The target is the HIT domain-containing protein from Lactobacillus rodentium.

Target sequence: MLIIPKEHYQTWFDIPEETQVQLIQLMNKAKQFLDQQYSPRGYQVFSHVGKIAGQKISHTHFHLVPVY

Starting nanobody, numbered sequentially along the chain: QVQLQESGGGLVQAGGSLRLSCAASGGTDIIGYMAWFRQAPGKAREFAAGINVIDGSTDYEDSVKGRFTISRDNAKNTMYLQMNSLKPEDTAVYYCAARPFYGYGSSTSVGDYDYWGKGTQVTVSS

Computed backbone of the complex, before any changes:
């Protein structure tokens, strides 16, 4: 699952803190839904910052990946 | 990968009702928002109704408000569109669409949706 800001930002660290808080709140709601619907055993939470770290898109997003 | 399959289209008289279904299968745990789009003959594909998978909030295009009701059964990964008081202007191919969760909520743009069904024809006769 991808969690993406509406406005364009290069990396997570370019996102205003107010917007970062909103994205974290959305991630928490999404996790609660995934817990109830799919009961995953765990999650990977990450963002790729910079090409060397695996960033392939110049619009930042972060991943909430259920693991079963 | 996510696959979407519409059903429930058909021919109905004006004033009648139809219920469309869209069954999602595959990696459905990535779906955050689902929508119905429609394409009338000679027109662009346009948003009709959408639903947030996580909180259940809904969005409607103005011309269908009060007549169409979108809903979802989370256990079945199936979205529904109850269409009442149908008009000849509602005649279109109806497409089910889905996208990952976005931080800014709903979208009415075709380009924001990653997964599409093949469509189901709805024909409303006068």
């Amino acid at each position: 699952m991808l969690i993406i800001p509406k406005e364009h930002y290069q990396t997570w660290f370019d996102i205003p803190e107010e917007t970062q808080v909103q994205l974290i709140q959305l991630m928490n709601k999404a996790k609660q839904f995934l817990d109830q619907q799919y009961s995953p055993r765990g999650y990977q939470v990450f963002s790729h910052v910079g090409k060397i770290a695996g960033q392939k898109i110049s619009h930042t997003h972060f991943h909430l990946v259920p693991v079963y | 990968q996510v696959q979407l399959q519409e059903s429930g289209g058909g021919l109905v008289q004006a004033g009648g009702s139809l219920r469309l279904s869209c069954a999602a299968s595959g990696g459905t745990d990535i779906i955050g928002y689902m929508a119905w789009f429609r394409q009338a003959p000679g027109k662009a594909r346009e948003f009709a109704a959408g639903i947030n998978v996580i909180d259940g909030s809904t969005d409607y295009e103005d011309s269908v408000k009060g007549r169409f009701t979108i809903s979802r059964d989370n256990a079945k990964n199936t979205m529904y569109l109850q269409m009442n008081s149908l008009k000849p202007e509602d005649t279109a191919v109806y497409y089910c669409a889905a996208r990952p969760f976005y931080g800014y909520g709903s979208s009415t743009s075709v380009g924001d949706y990653d997964y599409w069904g093949k469509g189901t024809q709805v024909t409303v006769s006068s």

Every structure and binding effect here is a computer prediction rather than a measurement.

Q: Does P100S/Y104H, in CDR3, leave the nanobody binding better or worse than the starting design?

A: Neither; predicted binding is about equal. The starting design cannot be placed reliably on the target, so there are no old contacts to compare. In the variant, S100 makes a backbone-to-backbone hydrogen bond with target L2, and H104 rests against target K6. These contacts bring no clear advantage, and the start remains the incumbent, our best design so far.

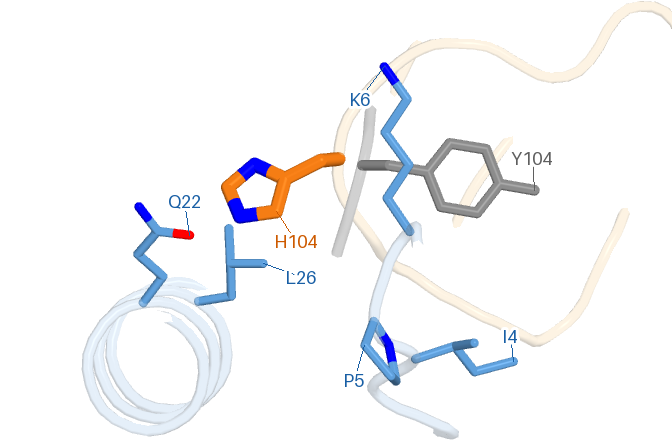
Y104H is shown near target I4, K6 and Q22, with the old side chain gray, the new one orange and target residues blue. Each close-up shows one of several predicted models, with close polar atoms joined by dashes; only those that persist from model to model count as bonds in the text.

Q: True or false: I54L/G103P, in CDR2 and CDR3, would boost affinity?

A: False; predicted affinity goes down. Neither design has a dependable binding geometry, so contacts cannot explain the loss. Proline restricts a backbone that glycine leaves flexible, and leucine branches differently from isoleucine, so either edit could be responsible. Both are dropped.

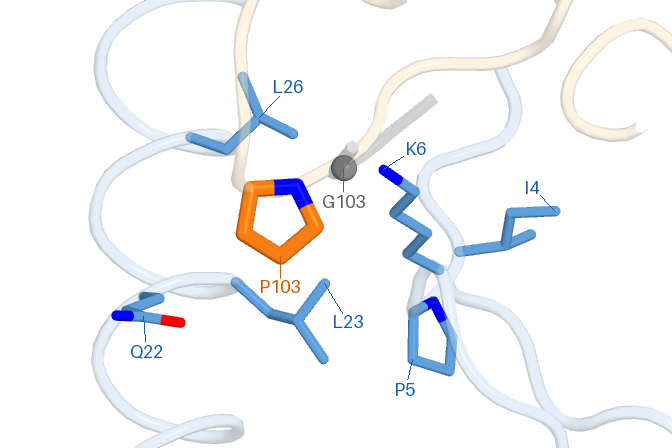
G103P is shown with target I4, P5, K6 and L26.

Q: Does F101I/Y102E, in CDR3, leave affinity intact?

A: No, modelled affinity drops, and the incumbent stays. Again there is no trustworthy interface to inspect. The edits remove two neighboring aromatic rings and add a negative charge, so a loss of useful hydrophobic surface is one possible reason.

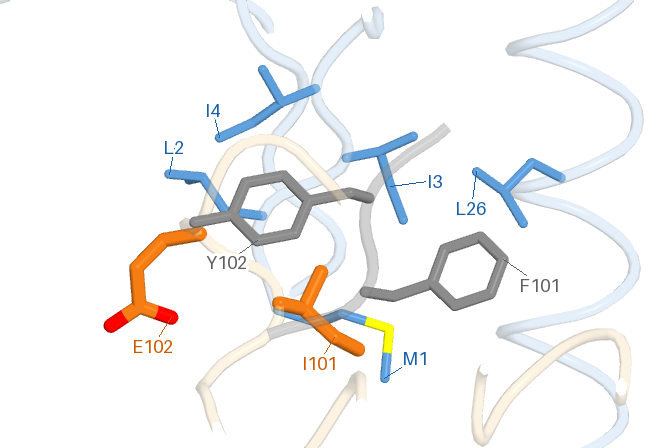
F101I/Y102E appears beside target M1 through I4 and L26.

Q: Up, down or flat: how does I30V/Y104I, in CDR1 and CDR3, affect binding?

A: Flat, by prediction. The variant does settle on the target, with V30 grazing target M1 and I104 lying against Q22 in a target helix. As with P100S/Y104H, a definable interface need not mean an improvement, and we keep the starting design.

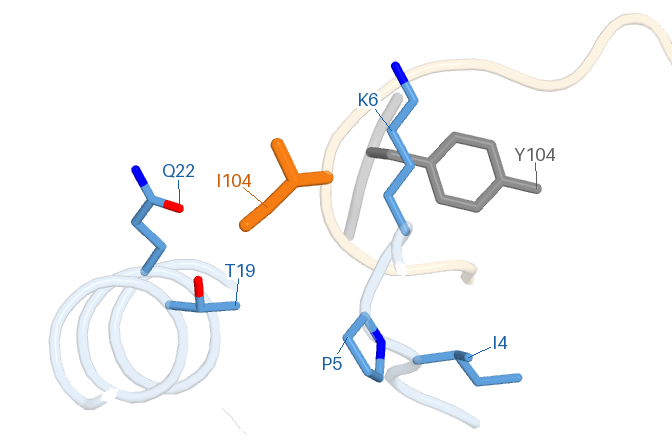
Y104I is shown among target P5, K6, T19 and Q22.

Q: Is binding better or worse with V53R/R99A, in CDR2 and CDR3?

A: Better, in the prediction. Where the start had no reliable placement, R53 now lies against target F33 and hydrogen-bonds to target Y38. Arginine suits this helical patch, offering a long stem to one ring and a polar tip to the other residue. A99 makes no lasting target contact, though removing a bulky, charged side chain could help CDR3 settle. We cannot divide the credit from this pair alone, and both edits enter the new incumbent.

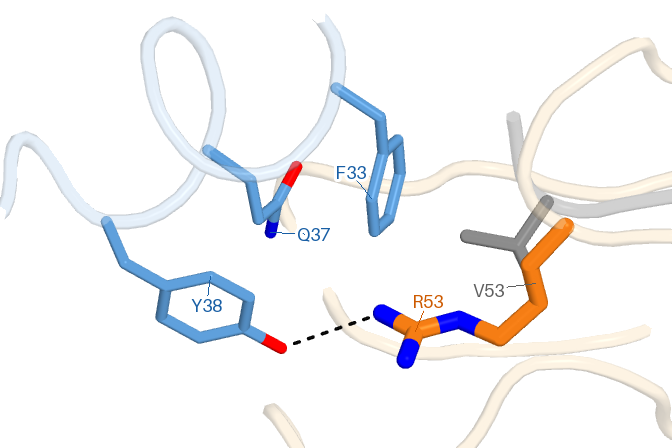
V53R is shown with target F33, Q37 and Y38.

Q: True or false: I30V/R53V would raise the new incumbent's affinity?

A: False; computed affinity stays level. Binder residue 30 only brushes target M1 either way. V53 keeps the contact with target F33 but loses the hydrogen bond to Y38, while binder Y102 gains a backbone hydrogen bond with target I4. Arginine at 53 therefore looks dispensable, which hints that R99A mattered in the previous gain. The incumbent keeps I30 and R53.

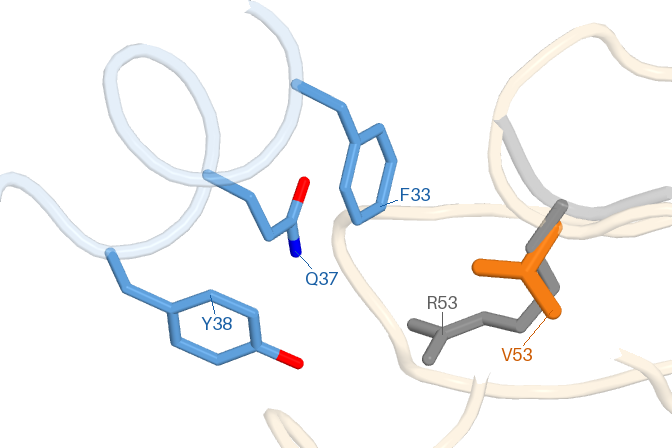
R53V appears beside target F33, Q37 and Y38.

Q: Does affinity survive D29L/G103T, in CDR1 and CDR3?

A: No, predicted affinity falls sharply. In the incumbent, D29 sits against target Y38 and P66 and hydrogen-bonds to target Y68, while G103 pairs its backbone with target I4. The variant has no convincing placement and is discarded. Leucine's side chain cannot accept a hydrogen bond as aspartate's does, and threonine may crowd the loop at 103; either could account for the loss.

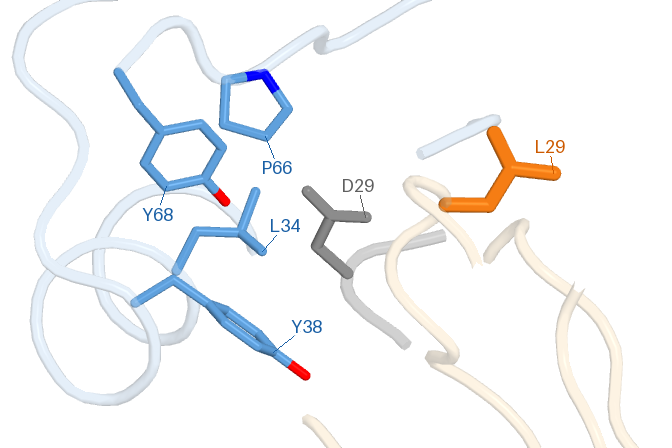
D29L is laid onto the earlier design's pose, near target L34, Y38, P66 and Y68.

Q: Up, down or flat: where does R53V/F101Y take binding?

A: Flat, as modelled. V53 again holds target F33 without the bond to Y38. Binder F101 had contacted target M1, I3 and L26 and made backbone hydrogen bonds with L2 and I4. Y101 instead leans on target L2 and I4, and binder Y102 picks up a backbone bond to I4. The loop seems to shift along the target strand, trading one set of contacts for a comparable one. The incumbent stands.

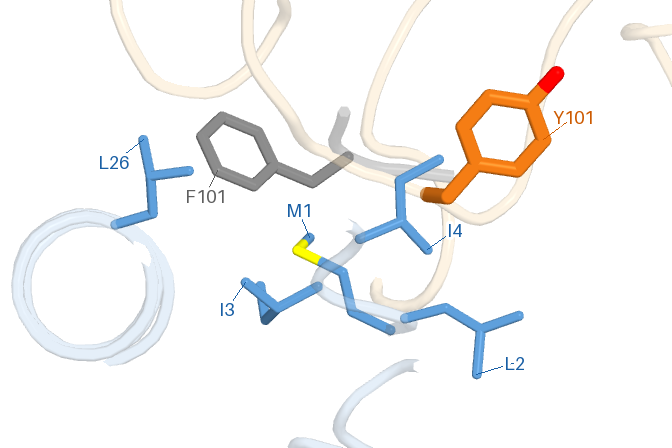
F101Y is shown with target M1 through I4 and L26.

Q: Does R53A/G103L bind better or worse than the incumbent?

A: Far worse, by prediction, so neither edit is kept. The incumbent uses R53 against target F33 and Y38, and the G103 backbone against target I4; the variant no longer docks reliably. Alanine may be too short to reach F33 as valine does. However, every design replacing G103 has lost ground, which suggests that the loop needs glycine's small size or flexibility.

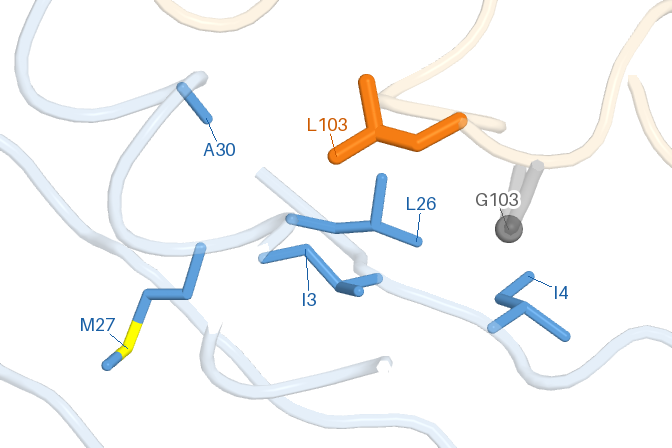
G103L appears among target I3, I4, L26, M27 and A30.

Q: True or false: Y104D/G105F, in CDR3, would strengthen binding?

A: False; expected affinity is about the same. Y104 and G105 only skim target Q22 and K6, respectively. D104 now rests on target K6, a plausible partner for its negative charge, while the F105 ring finds no steady partner. Binder Y102 again gains a backbone bond with target I4, so that bond alone seems insufficient for an improvement. The incumbent is unchanged.

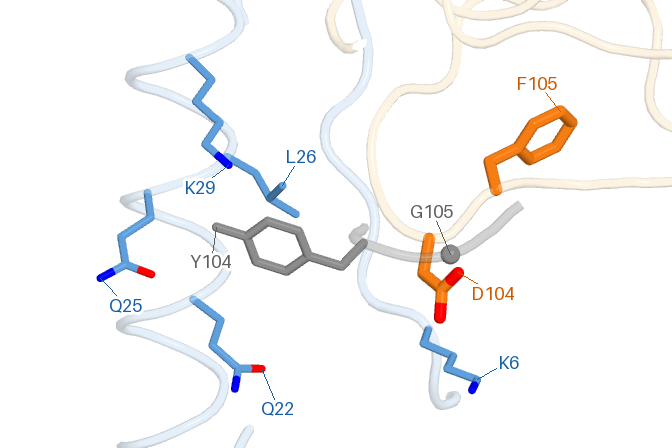
Y104D/G105F is shown with target K6, Q22, Q25, L26 and K29.

Q: Does T28G/F101S, in CDR1 and CDR3, preserve affinity?

A: No, computed affinity drops. T28 hydrogen-bonds to target Y38 through both backbone and side chain, and F101 covers the hydrophobic target residues M1, I3 and L26. Glycine has no hydroxyl to offer, and serine cannot fill the space of a ring. Either loss may explain why the variant has no settled position, and we leave it behind.

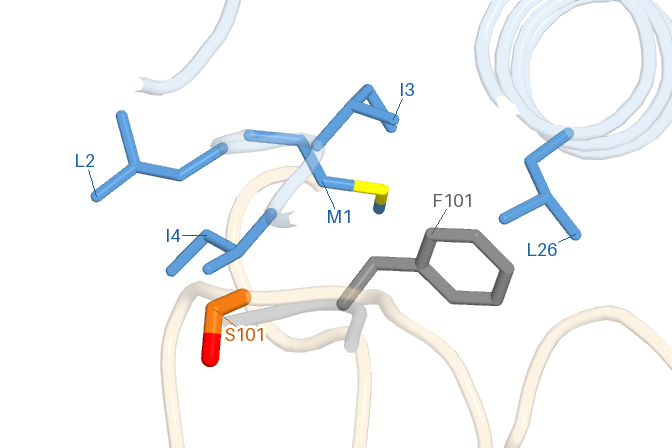
F101S appears beside target M1 through I4 and L26.

Q: Up, down or flat: what does P100F/Y104F do to binding?

A: Down, and steeply, in the prediction. P100 fits against target L2 and I4, whereas Y104 hardly reaches target Q22. With both edits, no reliable complex emerges. A large ring at 100 may crowd the target strand, although the lost hydroxyl at 104 cannot be ruled out. The incumbent holds.

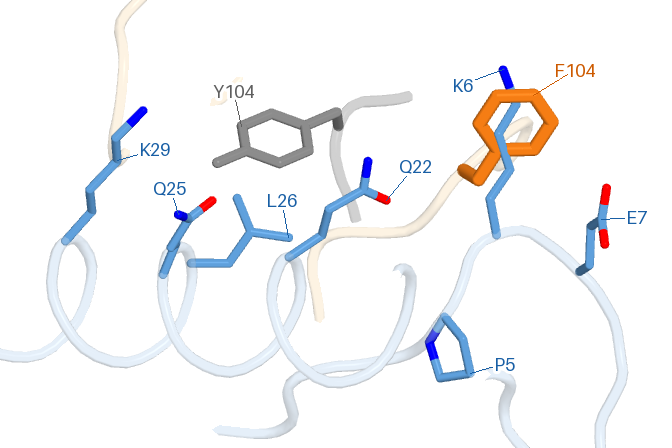
Y104F is laid onto the earlier design's pose, near target K6, Q22, Q25 and L26.

Q: Does I54L/Y104R leave binding better or worse?

A: Much worse, as modelled, and the variant's placement becomes uncertain. Binder I54 nestles among target M1, K29, A30 and F33, where even leucine's different branching may fit poorly. At 104, a faint contact with target Q22 is at stake, and arginine could bring a positive charge near target K6. Both designs containing I54L have lost ground, but neither isolates it. We keep the incumbent.

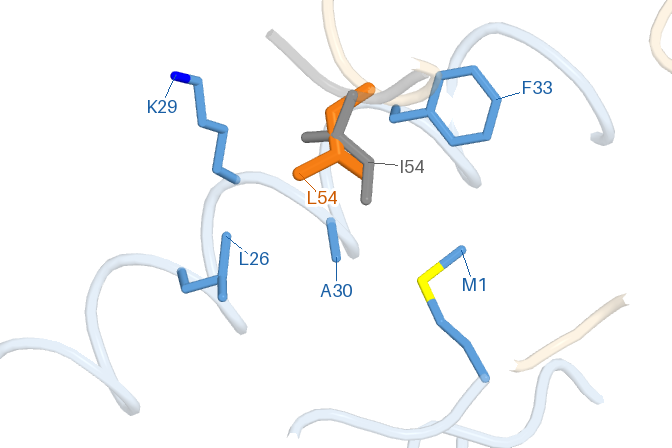
I54L is shown among target M1, L26, K29, A30 and F33.

Q: True or false: I30V/P100A would increase affinity?

A: True, predicted affinity goes up. V30 grazes target M1 just as I30 did. A100 only brushes target L2, where proline lay against both L2 and I4, and binder Y102 gains the backbone bond with I4. The direct contacts do not explain the gain, but releasing proline's constraint may let CDR3 align better with the strand. Earlier designs with I30V were level, which points tentatively to P100A. Both edits join the incumbent.

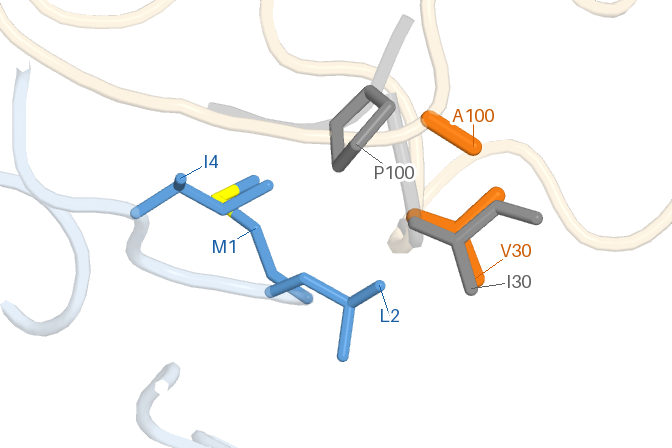
P100A and I30V are shown with target M1, L2 and I4.

Q: Does D55E/F101P, in CDR2 and CDR3, leave this incumbent's affinity intact?

A: No, modelled affinity falls a long way, with no dependable complex left. D55 has no stable target contact, while F101 now rests on target I4. Proline removes both the aromatic ring and a backbone hydrogen-bond donor, and it tends to disrupt strand pairing. That makes F101P the likelier cause, though D55E is not tested alone. Neither is carried forward.

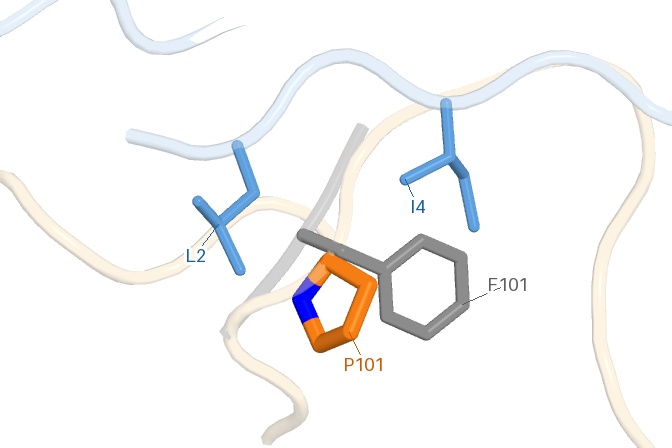
F101P appears beside target L2 and I4.

Q: Up, down or flat: how does Y104L/S107Y, in CDR3, affect binding?

A: Up, by a large predicted margin. Y104 only skimmed target L26, but L104 tucks among target P5, K6, Q22, L23 and L26 and forms a backbone-to-backbone hydrogen bond with I4. Leucine seems to fit between the target's loop and helix in a way that tyrosine, and even isoleucine in an earlier design, did not. Y107 also covers target I4, where serine had no lasting contact. Both edits may contribute, and both are kept.

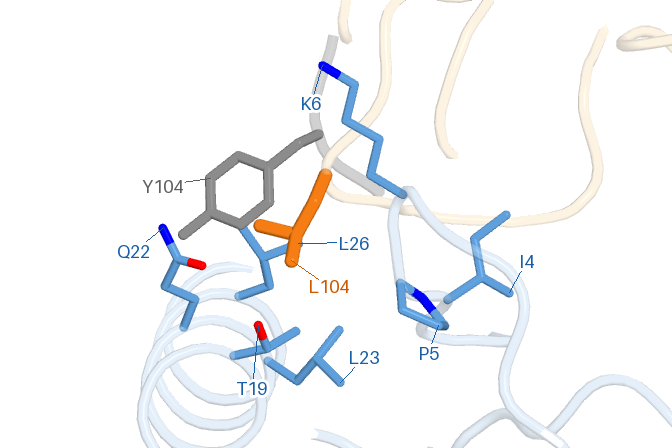
Y104L is shown among target I4, P5, K6, Q22, L23 and L26.

The best design overall is I30V/V53R/R99A/P100A/Y104L/S107Y. It is predicted to bind far better than the start, with moderate confidence in its modelled interface.

Final sequence: QVQLQESGGGLVQAGGSLRLSCAASGGTDVIGYMAWFRQAPGKAREFAAGINRIDGSTDYEDSVKGRFTISRDNAKNTMYLQMNSLKPEDTAVYYCAAAAFYGLGSYTSVGDYDYWGKGTQVTVSS

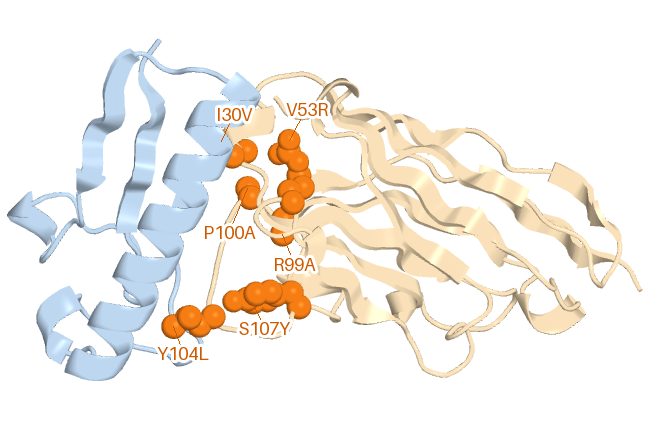
The whole final complex is shown with the target pale blue, the binder pale orange and the side chains that differ from the start as orange spheres.

What does this target want from a binder? The predictions favor a CDR3 that pairs its backbone with the target's first strand, through Y102 and L104, and surrounds it with hydrophobic side chains. Binder F101 covers target L2 and I4, Y102 reaches target M1, I3, L26 and A30, L104 fits between loop and helix, and Y107 adds a ring over I4. Small residues appear to support this arrangement: alanine at 99 and 100, and glycine at 103.

At the neighboring patch, the predictions favor hydrogen-bonding side chains, with binder T28 and framework N77 engaging target Y38, and binder D29 engaging target Y68. Target F33 is covered by binder I54, R53 and framework N74, and valine appears tolerable at 53.

The designs that fare worse replace binder G103, remove the ring at 101, put a bulky ring at 100, swap I54 for leucine, or strip the polar groups from T28 or D29. Each of those edits comes paired with another, so treat them as likely hazards rather than proven causes.